The surface this binder covered on the molybdopterin synthase sulfur carrier subunit was a patch of beta strands bearing two phenylalanines, bordered by charged residues and the protein's C-terminal tail. The binder, a 94-residue miniprotein, met it with its first and third helices. All structures and binding effects described here, however plausible, were computed rather than measured.

Target sequence: MTNSSSITVLYFAQVAELVGTRQENWPLSAELSVADWVESLVARYPQLAPLQRRLKIAVNQEYAHKQTLIRVGDEVAVFEPVTGG

Starting binder sequence: SAEDRIELLRREFRTWAVQLRYVLENDIDFDDLDEDEFEDLLDIIDILREFDEIYDAYIENPENARRTLRRFERLYDRIDRAYRRLRRRRRRRR

Structure prediction before any mutation:
């Protein structure tokens, strides 16, 4: 009821291994871009830094661009491309 | 609950499908895949189809949620391993 200020994050493959979970609730008080959110992600999990430029993001089951906004209640997925992306 | 976990797994599988579409449209040159890499890709496609079939059956008769959850977790392990194999082969090429 009072926990509506978050997003659901899904982690795949090596990203999930490095984070240590396949899913978590991520507090979010205001919308921000994918690019800014990825900076926050790497700040929280510094072990992701070597992957940062290769990470791909989907928001609500659609591929997202760096300018796409992430809003409270969104589902955000983090994965690596197959090829070198 | 098992039902809640099933719906979260469904979201994960829909994201695997997003990843596959991205790969097929933007990320893979099919002339550049060897036979083992192509087989890993086909495994991913087959696992996604199997998930859809099991989920459709579950929605029509949700009585076996815990069994369905175990099947989905095994499918998740399989697709995760197939994706990792494909990526490792791509990275190790000369």

Each variant carried one swap in the binder and was compared with the best design so far, from which it was made. The first was R90I, near the end of helix 3, where the arginine only grazed the target's V82. Predicted affinity increased, and the swap was kept. The isoleucine rested against V82 and T83 in the target's tail, while the binder's Y22 and D27 picked up contacts too. A branched, nonpolar side chain probably suited the valine better than a flexible, charged one.

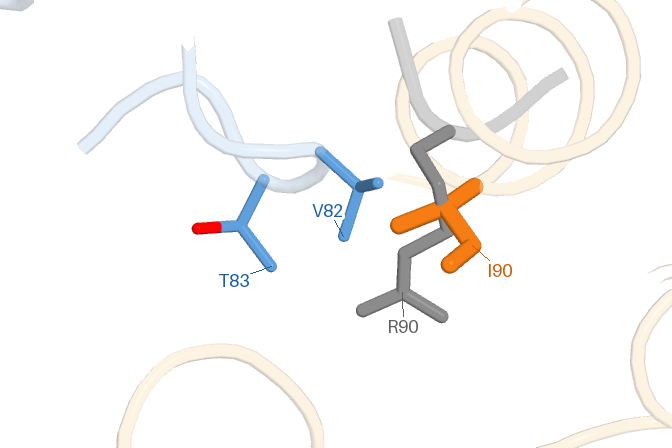
R90I beside target V82 and T83, with the old side chain in gray, the new one in orange and target residues in blue. Only one of the repeated predictions is pictured each time, with dashes for its possible hydrogen bonds; a bond that most other predictions lack is treated as absent in the text.

Y22F removed the hydroxyl from a helix 1 tyrosine that lay against the target's K56, Y63, F79 and P81. The variant scored about level with the best design so far and was set aside. Phenylalanine touched the same residues, suggesting that the ring did the work here.

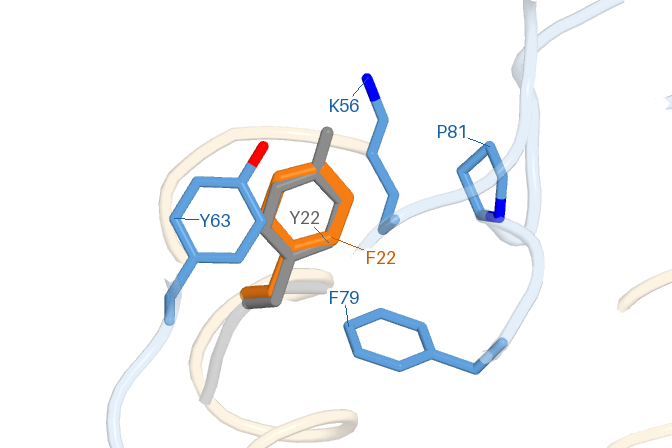
Y22F among target K56, Y63, F79 and P81.

Further along helix 1, D27P replaced an aspartate that nestled against the target's P81, V82 and T83, hydrogen bonding to the backbone of the latter two and to the T83 side chain. This variant was expected to be a much weaker binder. It could not be placed reliably on the target. Proline cannot reproduce those hydrogen bonds, and it may also have distorted the helix.

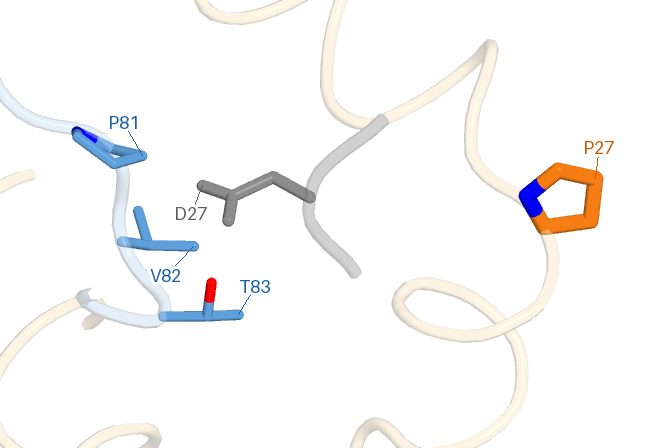
D27P laid onto the earlier design's pose, with target P81, V82 and T83.

Y83R changed a helix 3 tyrosine that touched the target's V82 and hydrogen bonded to the backbone of its E80. Predicted affinity decreased sharply, and no dependable bound arrangement emerged. A likely reason is that tyrosine supplied both a flat packing surface and a firmly positioned hydroxyl, a combination that flexible arginine lacks.

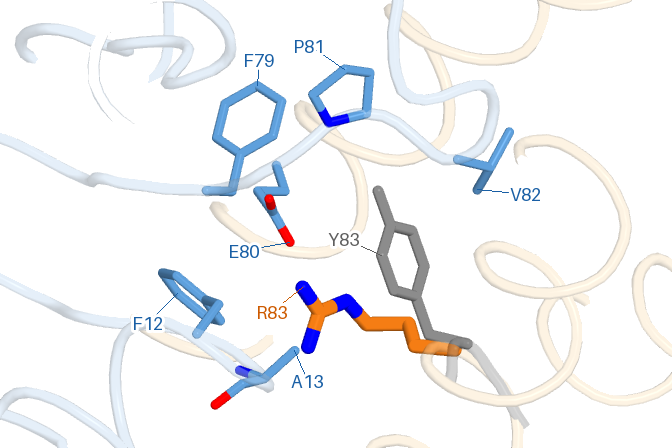
Y83R laid onto the earlier design's pose, near target F12, A13, E80 and V82.

In helix 1, R11Q put a neutral glutamine in place of an arginine that leaned on the target's E75 and formed a salt bridge with it. By the model, the variant was far less likely to bind. Its position on the target was uncertain, but losing the charge pair is a reasonable explanation.

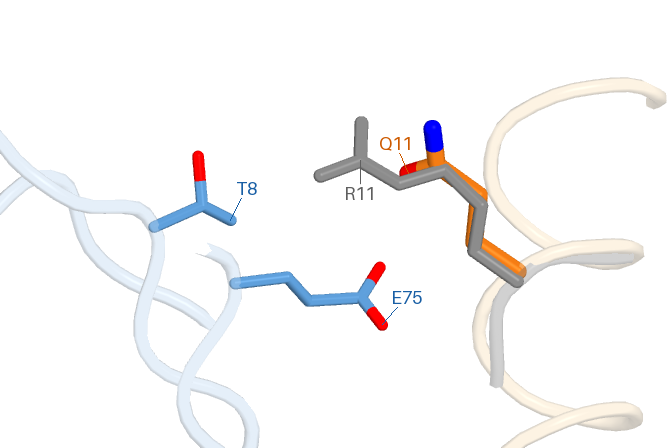
R11Q with target T8 and E75.

D27L exchanged the aspartate that hydrogen bonded to the target's V82 and T83 for a leucine. It scored far below the best design so far, with no convincing complex. Leucine is comfortable in helices, so this result pointed toward the missing polar contacts as a problem it shared with proline.

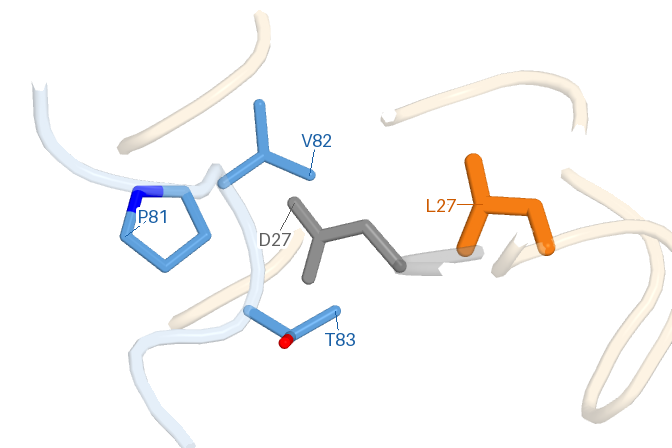
D27L laid onto the earlier design's pose, beside target P81, V82 and T83.

L8A trimmed a leucine early in helix 1 that sat against the target's Q23. The swap was expected to hurt badly, and the binder's placement became unreliable. Alanine may have left too little bulk at this spot, although the contact with Q23 alone hardly explained so large an effect.

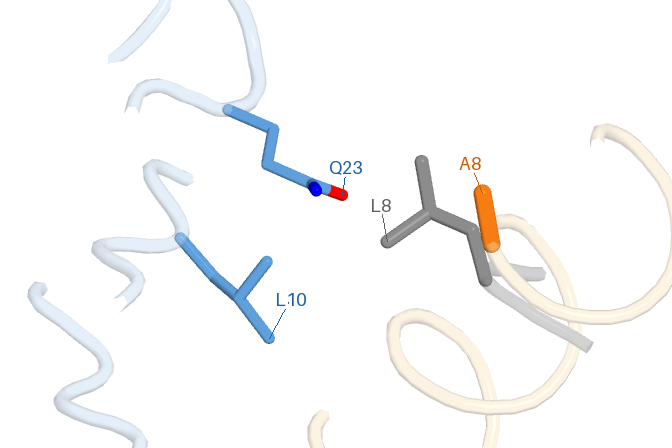
L8A with target L10 and Q23.

One turn along, E12H replaced a glutamate that touched the target's L10 and made a salt bridge with its R22. Predicted affinity was essentially unchanged, so glutamate stayed. Histidine contacted the target's L10, F12 and Q23 and hydrogen bonded to the R22 backbone, while the binder's L86 and I90 lost some contact with the tail. Gains and losses may have cancelled.

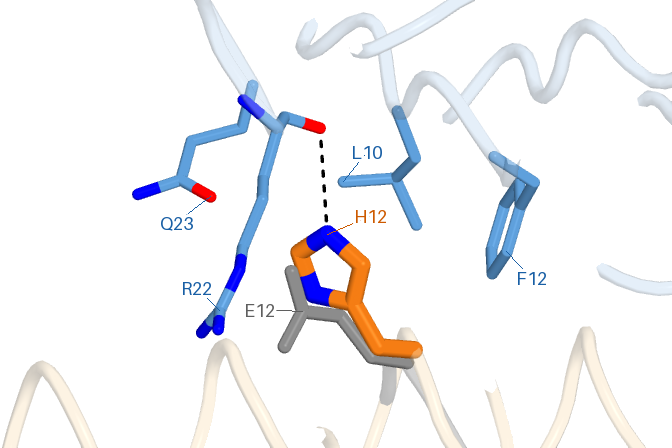
E12H among target L10, F12, R22 and Q23.

T15V altered a helix 1 threonine seated on the target's F12 and A77. The variant was expected to be a much stronger binder and became the best design so far. Valine touched the same residues, and it has nearly the same shape, with a methyl where threonine has a hydroxyl. The benefit probably came from no longer pressing a polar group against a nonpolar patch, where it gives up water for little in return.

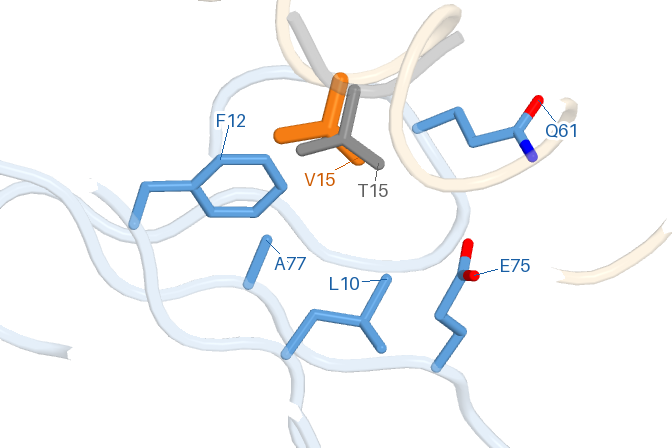
T15V with target L10, F12, Q61, E75 and A77.

On the next turn, Q19I replaced a glutamine lying against the target's F12 and F79. Predicted affinity increased greatly, and this swap was carried forward with R90I and T15V. Isoleucine kept both aromatic neighbors, and its hydrocarbon side chain likely matched their rings better than a polar amide had. Elsewhere, the binder's Y83 gained contact with the target's A13, while its V23 and D27 stopped packing against the target's V82.

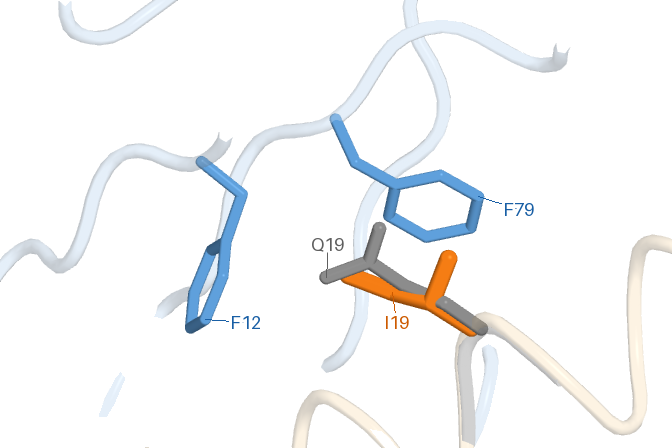
Q19I beside target F12 and F79.

D27I tried isoleucine in place of the aspartate, which still hydrogen bonded to the target's V82 and T83 and touched its P81. The variant was less likely to bind, by the model. Isoleucine lay against V82 and T83 without hydrogen bonds, and the binder's R91 lost its links to the target's E80 and P81. As with proline and leucine, a nonpolar side chain apparently could not replace a polar hold on the tail.

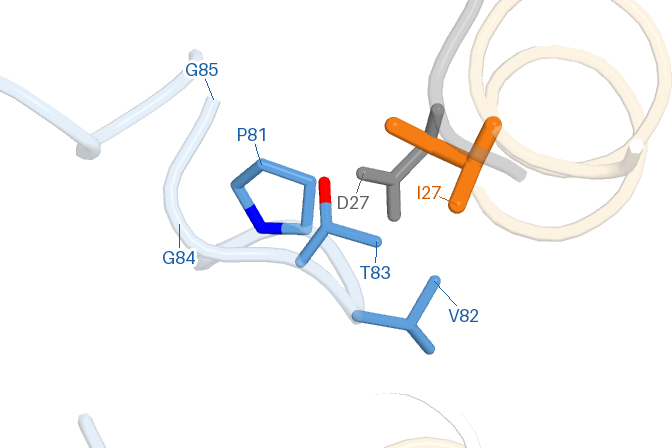
D27I along target residues P81 through G85.

L8R put an arginine where the binder's leucine met the target's Q23. It scored about the same as the best design so far and was not kept. Arginine only brushed Q23, so close contact there seemed dispensable. Together with the alanine result, this hinted that side chain size mattered more than polarity.

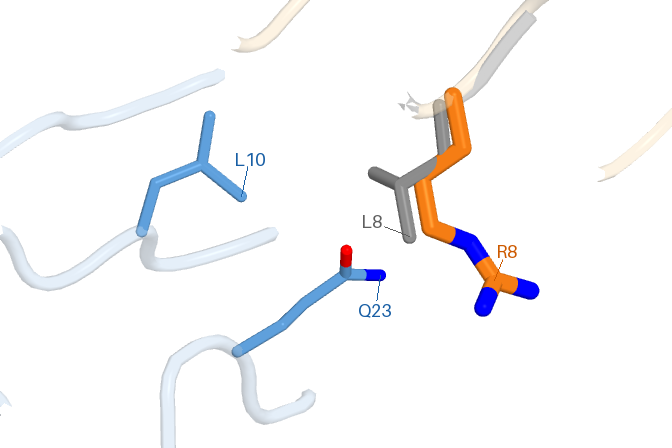
L8R with target L10 and Q23.

In helix 3, R87V removed an arginine that touched the target's Q14 and V82 and paired with its E80, but also sat near its positively charged R54. The swap was expected to neither help nor hurt, and arginine remained. Valine held on to V82 alone. Relief from charge repulsion may have offset the lost salt bridge.

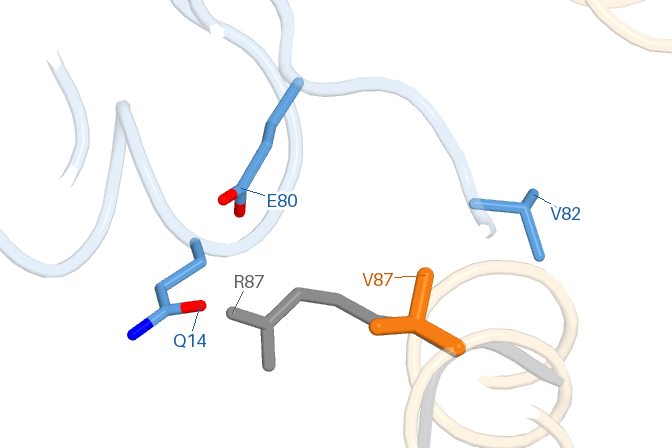
R87V near target Q14, E80 and V82.

V18L enlarged a helix 1 valine that rested on the target's Q61. Predicted affinity hardly moved, and the swap was left behind. Leucine also rested on Q61, and its extra carbon found no new partner.

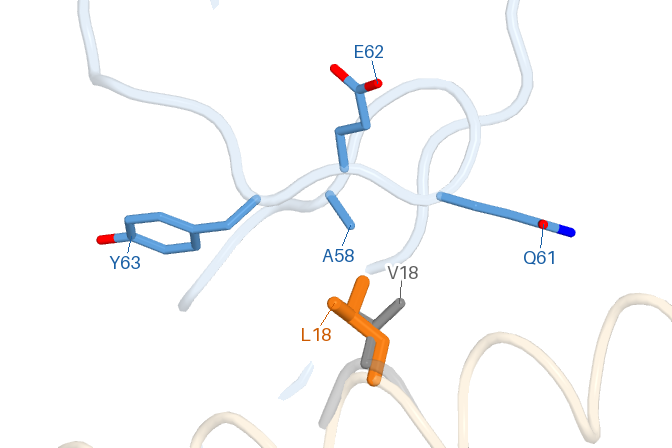
V18L with target A58, Q61, E62 and Y63.

V18D placed a negative charge at that same contact with the target's Q61. This variant was expected to be a weaker binder. Aspartate made only glancing contact with the target's Q61 and Y63, probably giving up the packing that valine and leucine offered without gaining a charge partner.

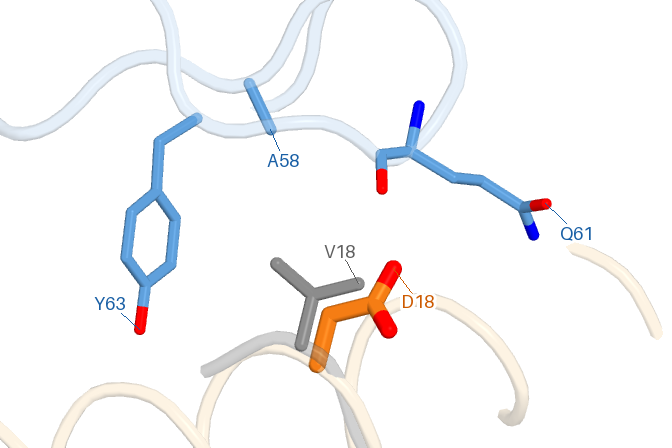
V18D with target A58, Q61 and Y63.

R84S shortened a helix 3 arginine that touched the target's A13 and formed a salt bridge with its E17. By the model, the variant was about as likely to bind as before, and it was not adopted. Serine scarcely reached E17, and the binder's D80 now sat near that like charge. The contacts did not explain why this cost so little.

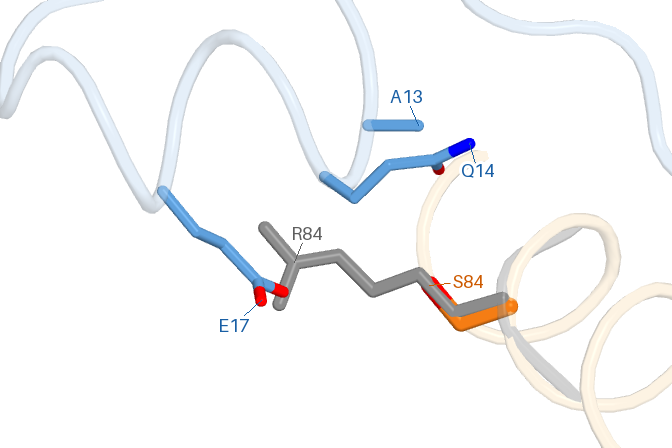
R84S near target A13, Q14 and E17.

F30L changed a phenylalanine in a binder loop that had no lasting contact with the target. It scored on a par with the best design so far, so phenylalanine stayed. Leucine did not engage the target either, consistent with a position outside the interface.

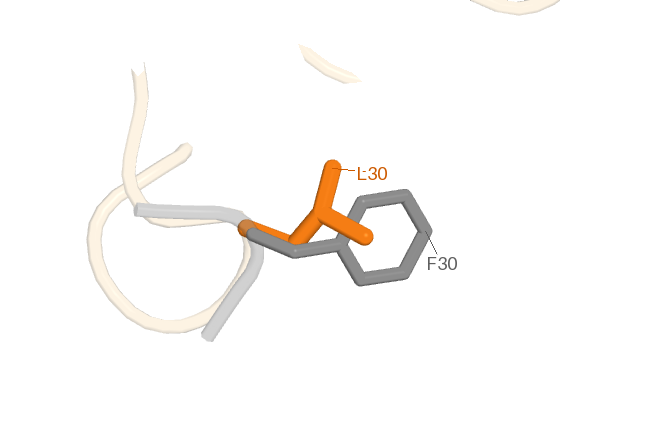
F30L, with no target residue close enough to be drawn.

Near the end of helix 3, R91Q replaced an arginine that paired with the target's E80, hydrogen bonded to the backbone of its P81 and V82, and lay close to its R54. Predicted affinity held steady, and the swap was not retained. Glutamine kept the bond to V82, and the binder's R87 took over the one to P81. That handover, along with less repulsion, may have made up for the salt bridge.

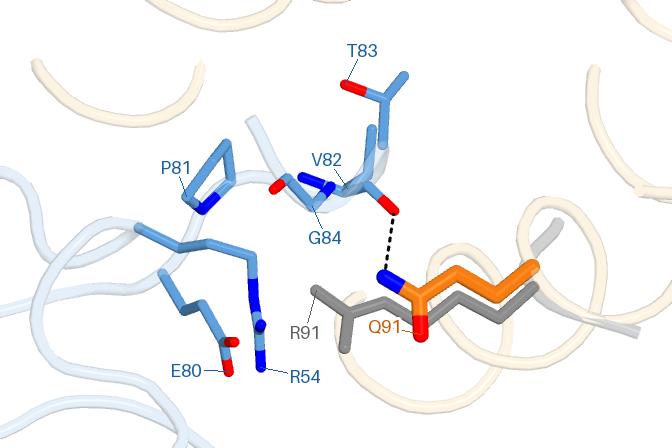
R91Q with target R54, E80, P81 and V82.

R87A cut back the arginine that contacted the target's Q14, E80 and V82, close to its R54. The variant was expected to be neither a stronger nor a weaker binder and was set aside. Alanine still touched V82, and the binder's V23 joined it there. As with valine, losing an attraction and a repulsion together seemed to even out.

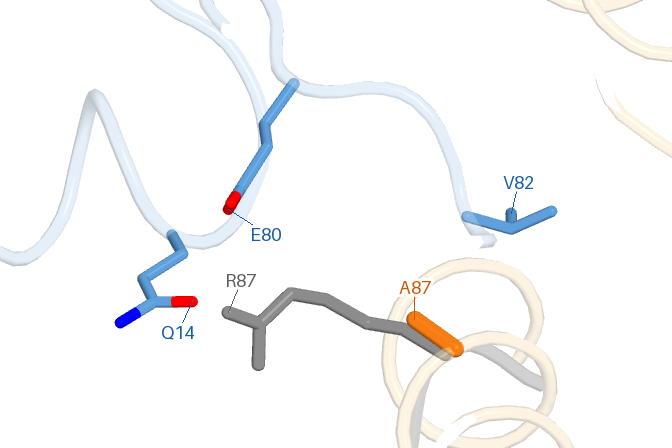
R87A near target Q14, E80 and V82.

The best design overall combined T15V, Q19I and R90I. It had a confidently modelled interface and was expected to be a much stronger binder than the starting design.

Final binder sequence: SAEDRIELLRREFRVWAVILRYVLENDIDFDDLDEDEFEDLLDIIDILREFDEIYDAYIENPENARRTLRRFERLYDRIDRAYRRLRRRIRRRR

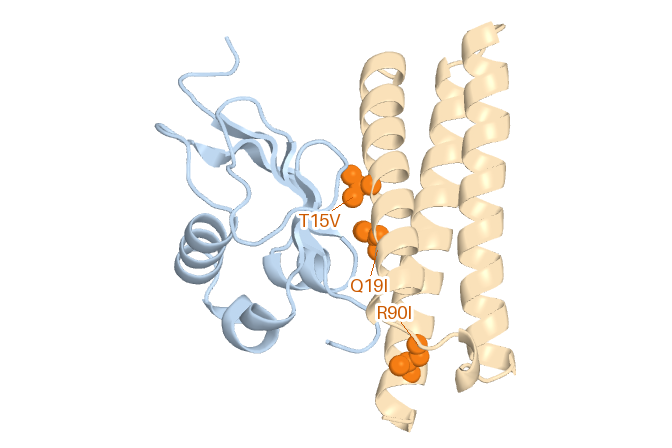
The whole final complex, with the target in pale blue, the binder in pale orange and the side chains changed by T15V, Q19I and R90I as orange spheres.

For this target, the predictions favored branched, nonpolar side chains at binder positions 15 and 19, covering the target's F12, A77 and F79, and another at position 90 against its V82 and T83. Around them, they favored specific polar anchors: aspartate at 27 and tyrosine at 83 to hydrogen bond with the tail, and arginine at 11 facing the target's E75. Either aromatic ring tried at binder position 22 served, as did valine or leucine at 18 and leucine or arginine at 8.

Binder positions 12, 84, 87 and 91 each gave up a salt bridge at little predicted cost, so a charge pair in a structure was not necessarily an anchor. The choices the predictions disfavored were nonpolar residues at 27, arginine at 83, glutamine at 11, alanine at 8, a negative charge at 18, and polar side chains at 15 and 19, over the target's phenylalanines.